A protein surface that mixes positive charge with exposed greasy side chains asks two things of a binder at once: it must cover the nonpolar parts while leaving the charged groups with water or a partner. The site here was such a surface, with lysines and an arginine scattered among tyrosines, valines and an isoleucine, across strands, loops and a stretch of helix. It belonged to HicA, the toxin of a toxin-antitoxin system from Clostridium.

Target sequence: MGQCERLYEKIKSNTKDVKFEDIDKLLINYGGFIKREGKGSHFVYKHPKLKGIQDYVTIPRARPVKKVYILKALRLFEQVMNF

The starting design was a helical minibinder of 94 residues: DEEREKRRLRRRIIRLLRRLMRRAGGISEREARRIIRRARRALRKLSLEDIRSFEQLVRDRLEEAKEEERSPKDALAEVLDAIEFIEEDAEEEE

Structure prediction before any mutation:
């Protein structure tokens, strides 16, 4: 029951009410994603192991973050963590 | 043949991108032409598999915008980020 698993389960259990800080932490601190600024209030998260055209997620700084962004972020996170 | 399929897919992608830009609004004709030219250049560098993946990305963004799951402007921004990513990879190979 590590901190990563607790945060992941917290986010996955309620994808409609996720704070930006929580998904940001999951991707960076535990997922190994590299963050950069996009245009406007968006951040782009890309993982060095994921080489495909669709293998990044753009997440706006919002409260809460819309579900569509959370679902893609979780899918990529799960892909990285499933070896 | 593969080159014919690539050309067909690239044309389809450009049509989808134009639809997304129209939904996003606020894009001048000059800016739209610039975006289209960038997209064409990026797509020419891609394998067939990657072109199909890019098409799916644009289709998904357009559908999400039509269903109001995200704004059309945000949907377009993600497509533009994908184009930038492709451009960056090409520059690193030089």
């Amino acid at each position: 029951m590590g901190q990563c698993e607790r945060l992941y389960e917290k986010i996955k259990s309620n994808t409609k009410d996720v704070k930006f800080e929580d998904i940001d932490k999951l991707l960076i601190n535990y997922g190994g994603f590299i963050k950069r600024e996009g245009k406007g209030s968006h951040f782009v998260y890309k993982h060095p192991k994921l080489k495909g055209i669709q293998d990044y997620v753009t997440i706006p700084r919002a409260r809460p973050v819309k579900k569509v962004y959370i679902l893609k972020a979780l899918r990529l996170f799960e892909q990285v963590m499933n070896f | 043949d593969e080159e014919r399929e690539k050309r067909r897919l690239r044309r389809r992608i450009i049509r989808l991108l134009r639809r997304l830009m129209r939904r996003a609004g606020g894009i001048s004709e000059r800016e739209a032409r610039r975006i289209i030219r960038r997209a064409r250049r990026a797509l020419r560098k891609l394998s067939l598999e990657d072109i199909r993946s890019f098409e799916q990305l644009v289709r998904d963004r357009l559908e999400e915008a039509k269903e109001e799951e995200r704004s059309p402007k945000d949907a377009l921004a993600e497509v533009l980020d994908a184009i930038e990513f492709i451009e960056e990879d090409a520059e690193e190979e030089e």

All structures and binding outcomes here are predictions, with no experimental measurements behind them. Each variant was made from the best design so far, called the reference, and compared with it. At the start, the binder's third helix lay against target I53, Q54, Y56 and V68, the following loop touched target Y69, and the fourth helix ran across the target's strands.

The binder carrying E88I underperformed the reference in predicted binding. Binder E88, on the fourth helix, had formed a salt bridge with target R36. With isoleucine there, the model could not place the binder with confidence, so there were no new contacts to read. Losing the arginine's charged partner was the simplest explanation, and E88 stayed.

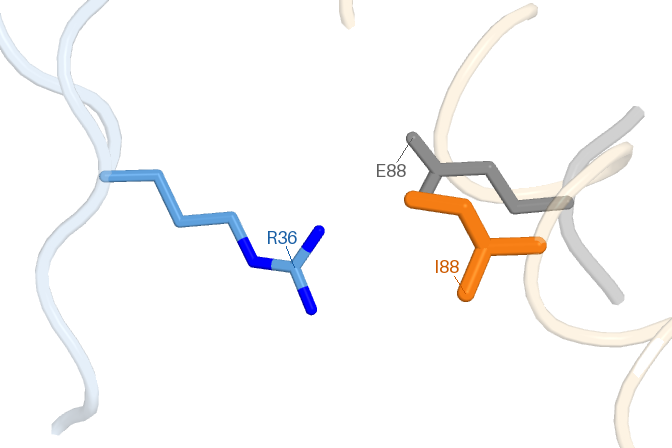
Binder edit E88I beside target R36, with the old side chain in gray, the new one in orange and the target in blue. The close-ups each come from a single predicted structure, whose polar contacts are dashed; a bond that most other predictions lack is treated as absent in the text.

The E78Y variant was predicted to leave the binder better able to bind the target. Binder E78, also on the fourth helix, had rested against target Y56, made a backbone hydrogen bond with it and formed a salt bridge with target K72. Tyrosine gave up the salt bridge but kept the Y56 contacts, added a hydrogen bond to that residue's backbone and packed against target T58.

A ring tipped with a hydroxyl can both cover a strand and bond to it, which probably suited this spot. Elsewhere, binder E69 and D74 reached target V68 and Y69, respectively, and binder R61 no longer sat near the like charge of K72, although binder L57 lost touch with Y56. This variant became the reference.

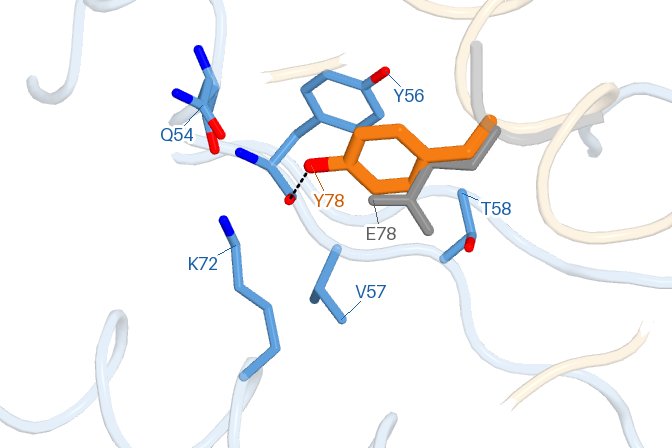
Binder edit E78Y with target Q54, Y56, V57, T58 and K72.

From what the model said, R61N likely diminished binding, and by a lot. Binder R61, on the third helix, had no lasting contact with the target in the reference, yet asparagine left the complex without a reliable arrangement. The contacts did not explain this. Asparagine is a poorer helix former than arginine, so the damage may have been to the binder's own structure. R61 was retained.

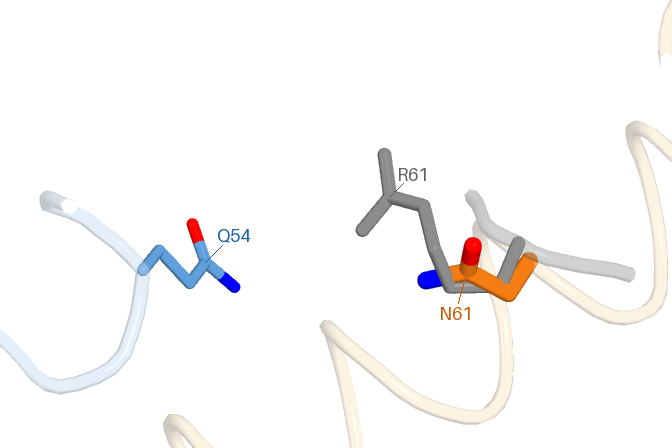
Binder edit R61N near target Q54.

With Y78D, predicted binding went down. Aspartate still packed against target Y56 and hydrogen bonded to both Y56 and T58, but it lost the tyrosine's packing on T58 and its bond to the Y56 backbone. Binder E69 and D74 also let go of target V68 and Y69. A short polar side chain apparently could not replace the ring's reach and surface, and tyrosine stayed.

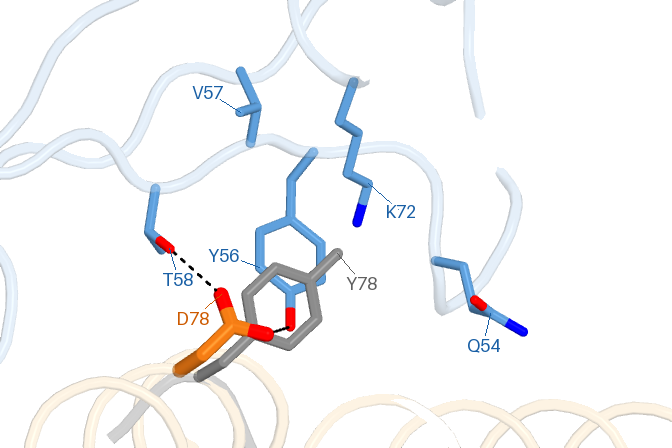
Binder edit Y78D among target Q54, Y56, V57, T58 and K72.

By the model's reckoning, the Y78L variant was a far weaker binder than the reference. The tyrosine's contacts with target Y56 and T58 gave way to a complex too uncertain to interpret. Leucine is greasy but has neither a flat ring nor a hydroxyl, which suggested that hydrophobicity alone was not enough here. The edit was dropped.

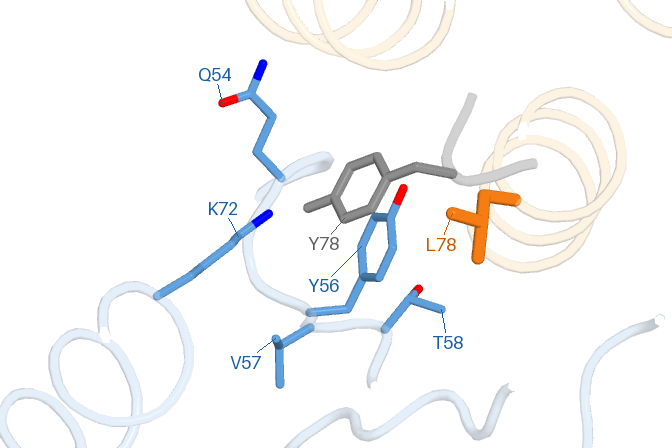
Binder edit Y78L, drawn with target Q54, Y56, V57, T58 and K72.

After A77F, the computed affinity for the target was higher. Binder A77, on the fourth helix, had only grazed target K39 and H42, whereas phenylalanine lay against K39 and G40. Glycine leaves the backbone exposed and lysine has a long hydrocarbon stem, so together they plausibly made a good bed for a ring. Nearby, binder D74 shifted from target Y69 to H42, and binder D81 lost a hydrogen bond to H42. A77F joined E78Y in the reference.

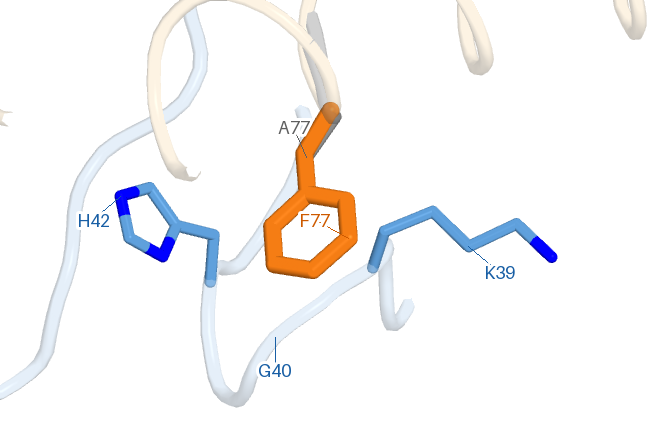
Binder edit A77F beside target K39, G40 and H42.

Carrying F85L, the binder outperformed the reference in modelled binding. Binder F85, further along the fourth helix, had touched target R36, V44, K46 and Y56, and the smaller leucine kept only K46 and Y56. Other parts of the binder adjusted: L46 met target I53, S53 gained a hydrogen bond to target Q54, and L57 moved from target I53 to Y56, while A82 lost its backbone hydrogen bond to Y56. Less bulk may have let the neighbouring helix settle more comfortably. The edit was carried forward.

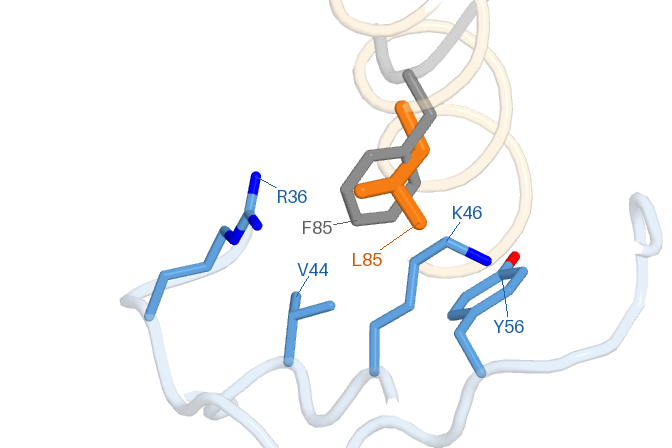
Binder edit F85L with target R36, V44, K46 and Y56.

The P72A variant was expected to leave the binder less able to bind. Neither proline nor alanine at this position, at the start of the binder's fourth helix, held a steady contact with the target. The only change, new packing of binder R70 against target V68, did not account for the decline. Proline's rigidity may have helped set the turn into the helix, and it was kept.

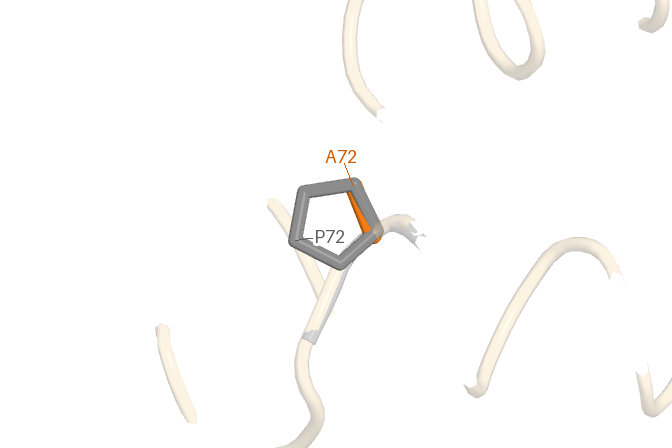
Binder edit P72A, with no target residue near enough to draw.

Going by the model, Y78E likely weakened binding greatly. Restoring the original glutamate brought back the salt bridge with target K72, and the side chain packed against target Y56 and T58 and hydrogen bonded to T58. However, the tyrosine's bond to the Y56 backbone disappeared, and binder R61 again sat near the positive K72. As with aspartate, polar contacts from an acid seemed a poor exchange for the ring and its hydroxyl. Y78 remained.

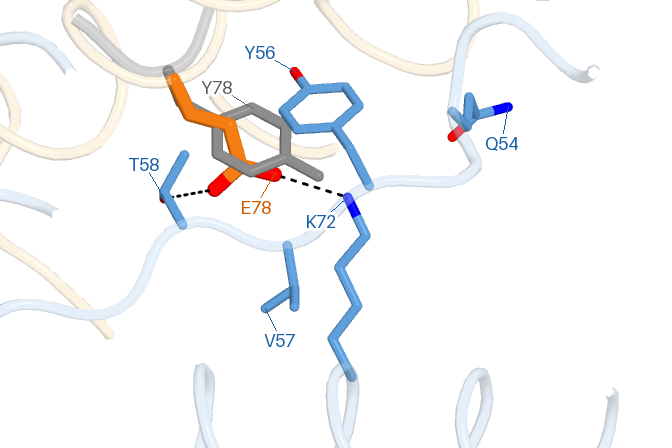
Binder edit Y78E alongside target Q54, Y56, V57, T58 and K72.

For E64R, predicted binding went down sharply. Binder E64, on the third helix, had packed against target V68, while arginine found no stable contact. Binder D81 also lost its packing on target G38 and K39, and a new hydrogen bond from binder Y78 to target K72 evidently did not compensate. Reversing a charge near a basic surface may have added to the cost of the lost packing. The reference was unchanged.

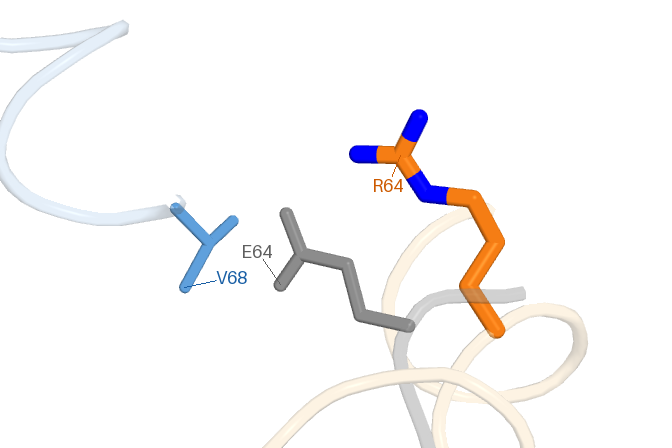
Binder edit E64R next to target V68.

The model rated the A82V variant a much weaker binder than the reference. Binder A82 sat on the fourth helix directly against target Y56, and with valine no dependable binding geometry emerged. Valine branches close to the backbone, so it probably crowded a place where the helix approached the target closely. The edit was discarded.

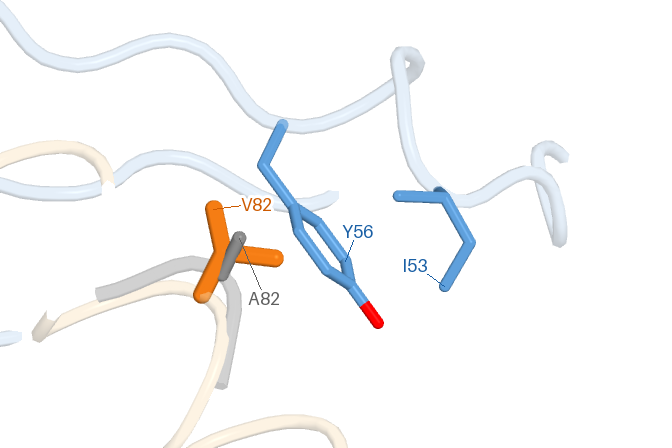
Binder edit A82V with target I53 and Y56.

After D81Y, the predicted affinity was far lower. Binder D81, on the fourth helix, had fitted against target G38, K39, V44 and T58 and hydrogen bonded to the K39 backbone. Tyrosine kept all of this and reached target Y56 too, and new hydrogen bonds appeared elsewhere, so the local contacts did not explain the result. Possible costs were the removal of a negative charge beside K39 and the lost packing of binder L46 and L57 on target I53 and Y56. Aspartate stayed.

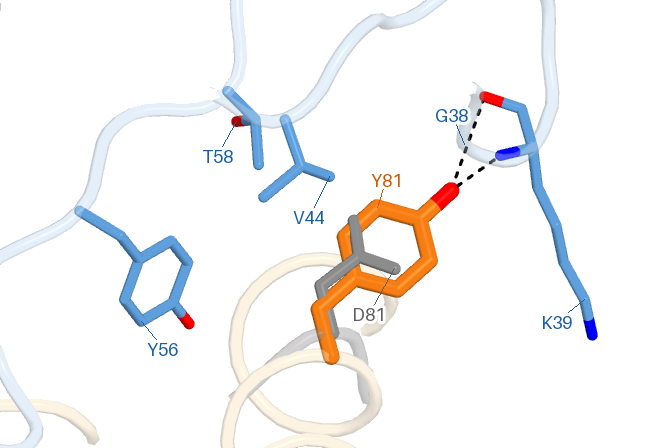
Binder edit D81Y among target G38, K39, V44, Y56 and T58.

The binder with R70K fell far short of the reference in predicted binding. Binder R70, in the loop between the third and fourth helices, had lain against target Y69, which lysine hardly brushed. Binder D81 also stopped packing on target G38 and K39. Since the charge was unchanged, the difference probably came from shape: arginine ends in a broad, flat group that can rest on an aromatic ring. R70 was kept.

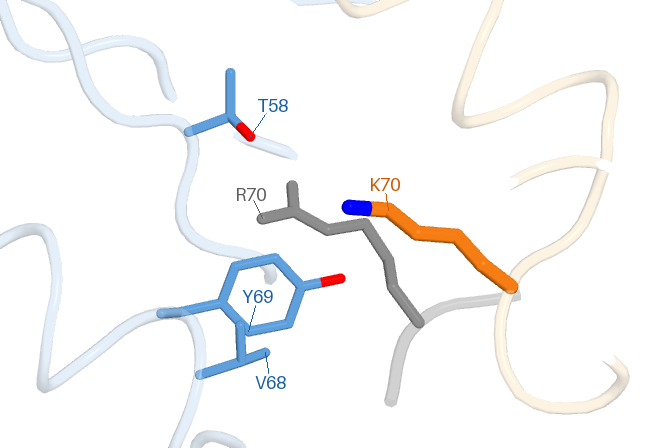
Binder edit R70K near target T58, V68 and Y69.

The L57M variant was predicted to leave the binder less able to hold the target. On the third helix, binder L57 had touched both target Q54 and Y56, but methionine touched only Q54. Binder S53 lost its hydrogen bonds to Q54, and binder R61 came near target K72 again. Despite new hydrogen bonds from binder D74 and Y78, the flexible methionine seemed to seat this helix less well than branched leucine, and it was not adopted.

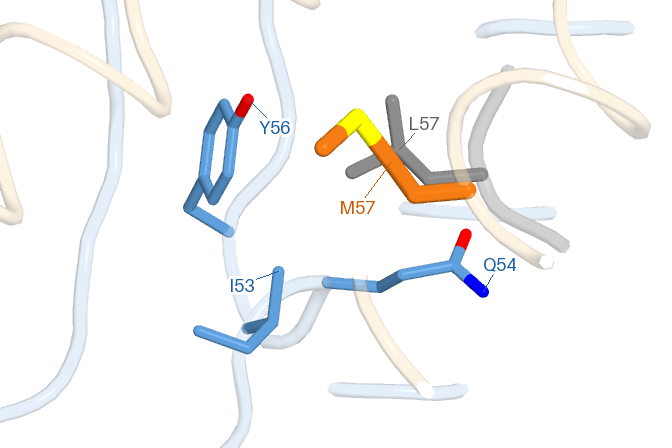
Binder edit L57M with target I53, Q54 and Y56.

According to the model, A82G likely enhanced binding. Alanine's packing against target Y56 was replaced by a backbone hydrogen bond to the same residue, with no contact changes elsewhere. Glycine usually costs a helix some stability, but removing the methyl group here may have let the backbone approach Y56 more closely. That reading also fitted the poor result with the larger valine. A82G entered the reference.

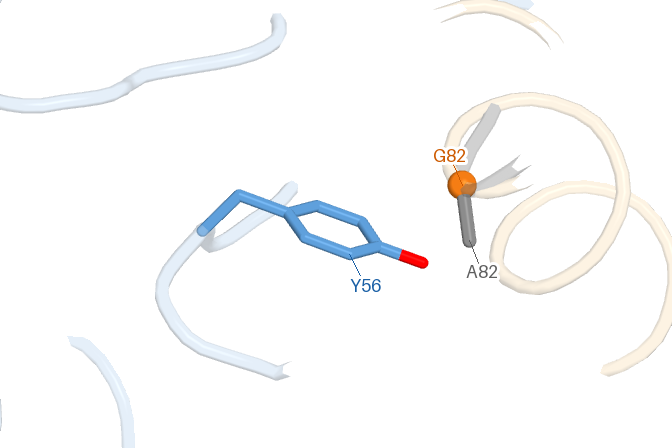
Binder edit A82G beside target Y56.

With E64A, computed binding dropped steeply. Alanine lost the glutamate's contact with target V68, and the changes spread: binder S53 lost a hydrogen bond to target Q54, and binder D74 and L80 came away from target H42 and K39. Both a small neutral residue and a long positive one had now fared badly here, pointing to the loss of glutamate itself more than to repulsion from arginine. E64 stayed.

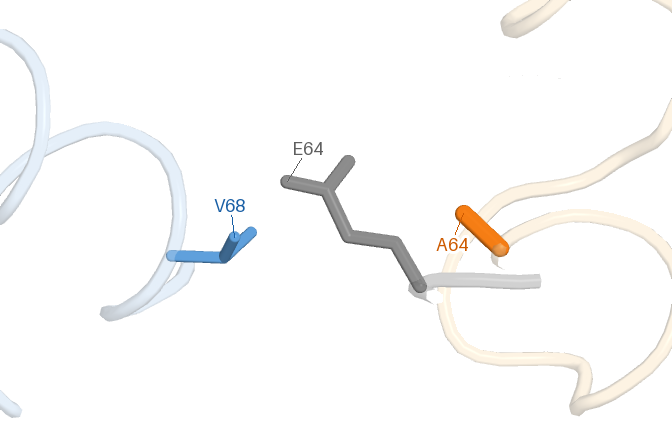
Binder edit E64A next to target V68.

By the model's estimate, the F54R variant bound far more weakly than the reference. Binder F54, on the third helix, had packed against target I53, and the arginine version could not be docked with any certainty. Putting a charge into this greasy contact probably disrupted it, and may have disturbed the binder's own packing as well. Phenylalanine was retained.

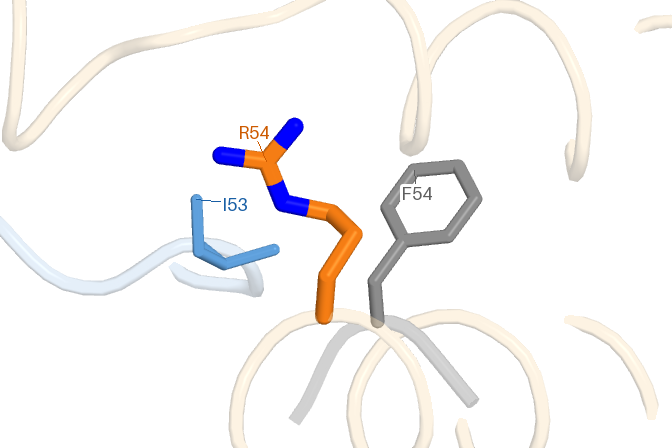
Binder edit F54R near target I53, with the variant laid onto the earlier design's pose.

After D50Y, the predicted affinity was about the same. Binder D50, early in the third helix, had touched target I53. Tyrosine did so too and added a hydrogen bond to the backbone of target K51. That bond brought no clear benefit, perhaps because water could satisfy the loop's backbone just as well. The reference kept D50.

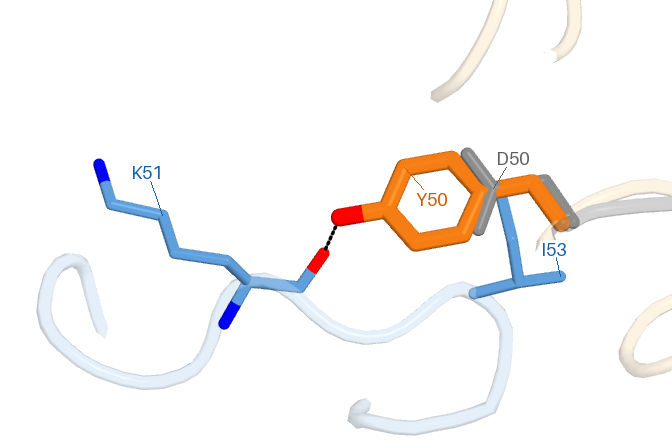
Binder edit D50Y with target K51 and I53.

The best design overall combined A77F, E78Y, A82G and F85L, all on the fourth helix. It was predicted to bind far better than the starting design, and its interface was modelled with confidence.

Final sequence: DEEREKRRLRRRIIRLLRRLMRRAGGISEREARRIIRRARRALRKLSLEDIRSFEQLVRDRLEEAKEEERSPKDALFYVLDGIELIEEDAEEEE

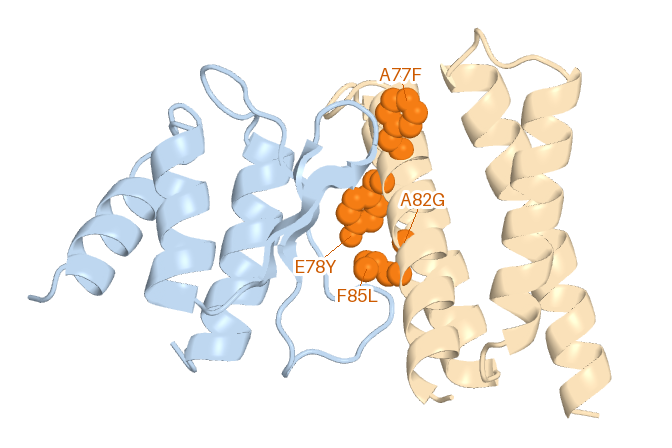
The whole final complex, with the target in pale blue, the binder in pale orange and the side chains that differ from the start as orange spheres.

Against this target, the predictions favored a helix fitted closely to the strands around target Y56, with side chain size chosen position by position. On the binder, that meant tyrosine at 78 to pack on the strand and bond to its backbone, phenylalanine at 77 to cover target K39 and G40, glycine at 82 where room seemed scarce, and leucine over phenylalanine at 85. They also favored keeping the acids at 81 and 88, next to target K39 and R36. Around that helix, the preferred supports were binder F54 against target I53, L57 against target Q54 and Y56, E64 against target V68, and R70 against target Y69. Binder position 50 accepted either aspartate or tyrosine.

The predictions argued against an acid or leucine at binder position 78, added bulk at 81 or 82, arginine at 54, and giving up the glutamate at 64 or 88. Even the mild-looking R70K and L57M lowered predicted binding, as did the replacements tried for binder R61 and P72, which seemed to matter without steadily touching the target at all.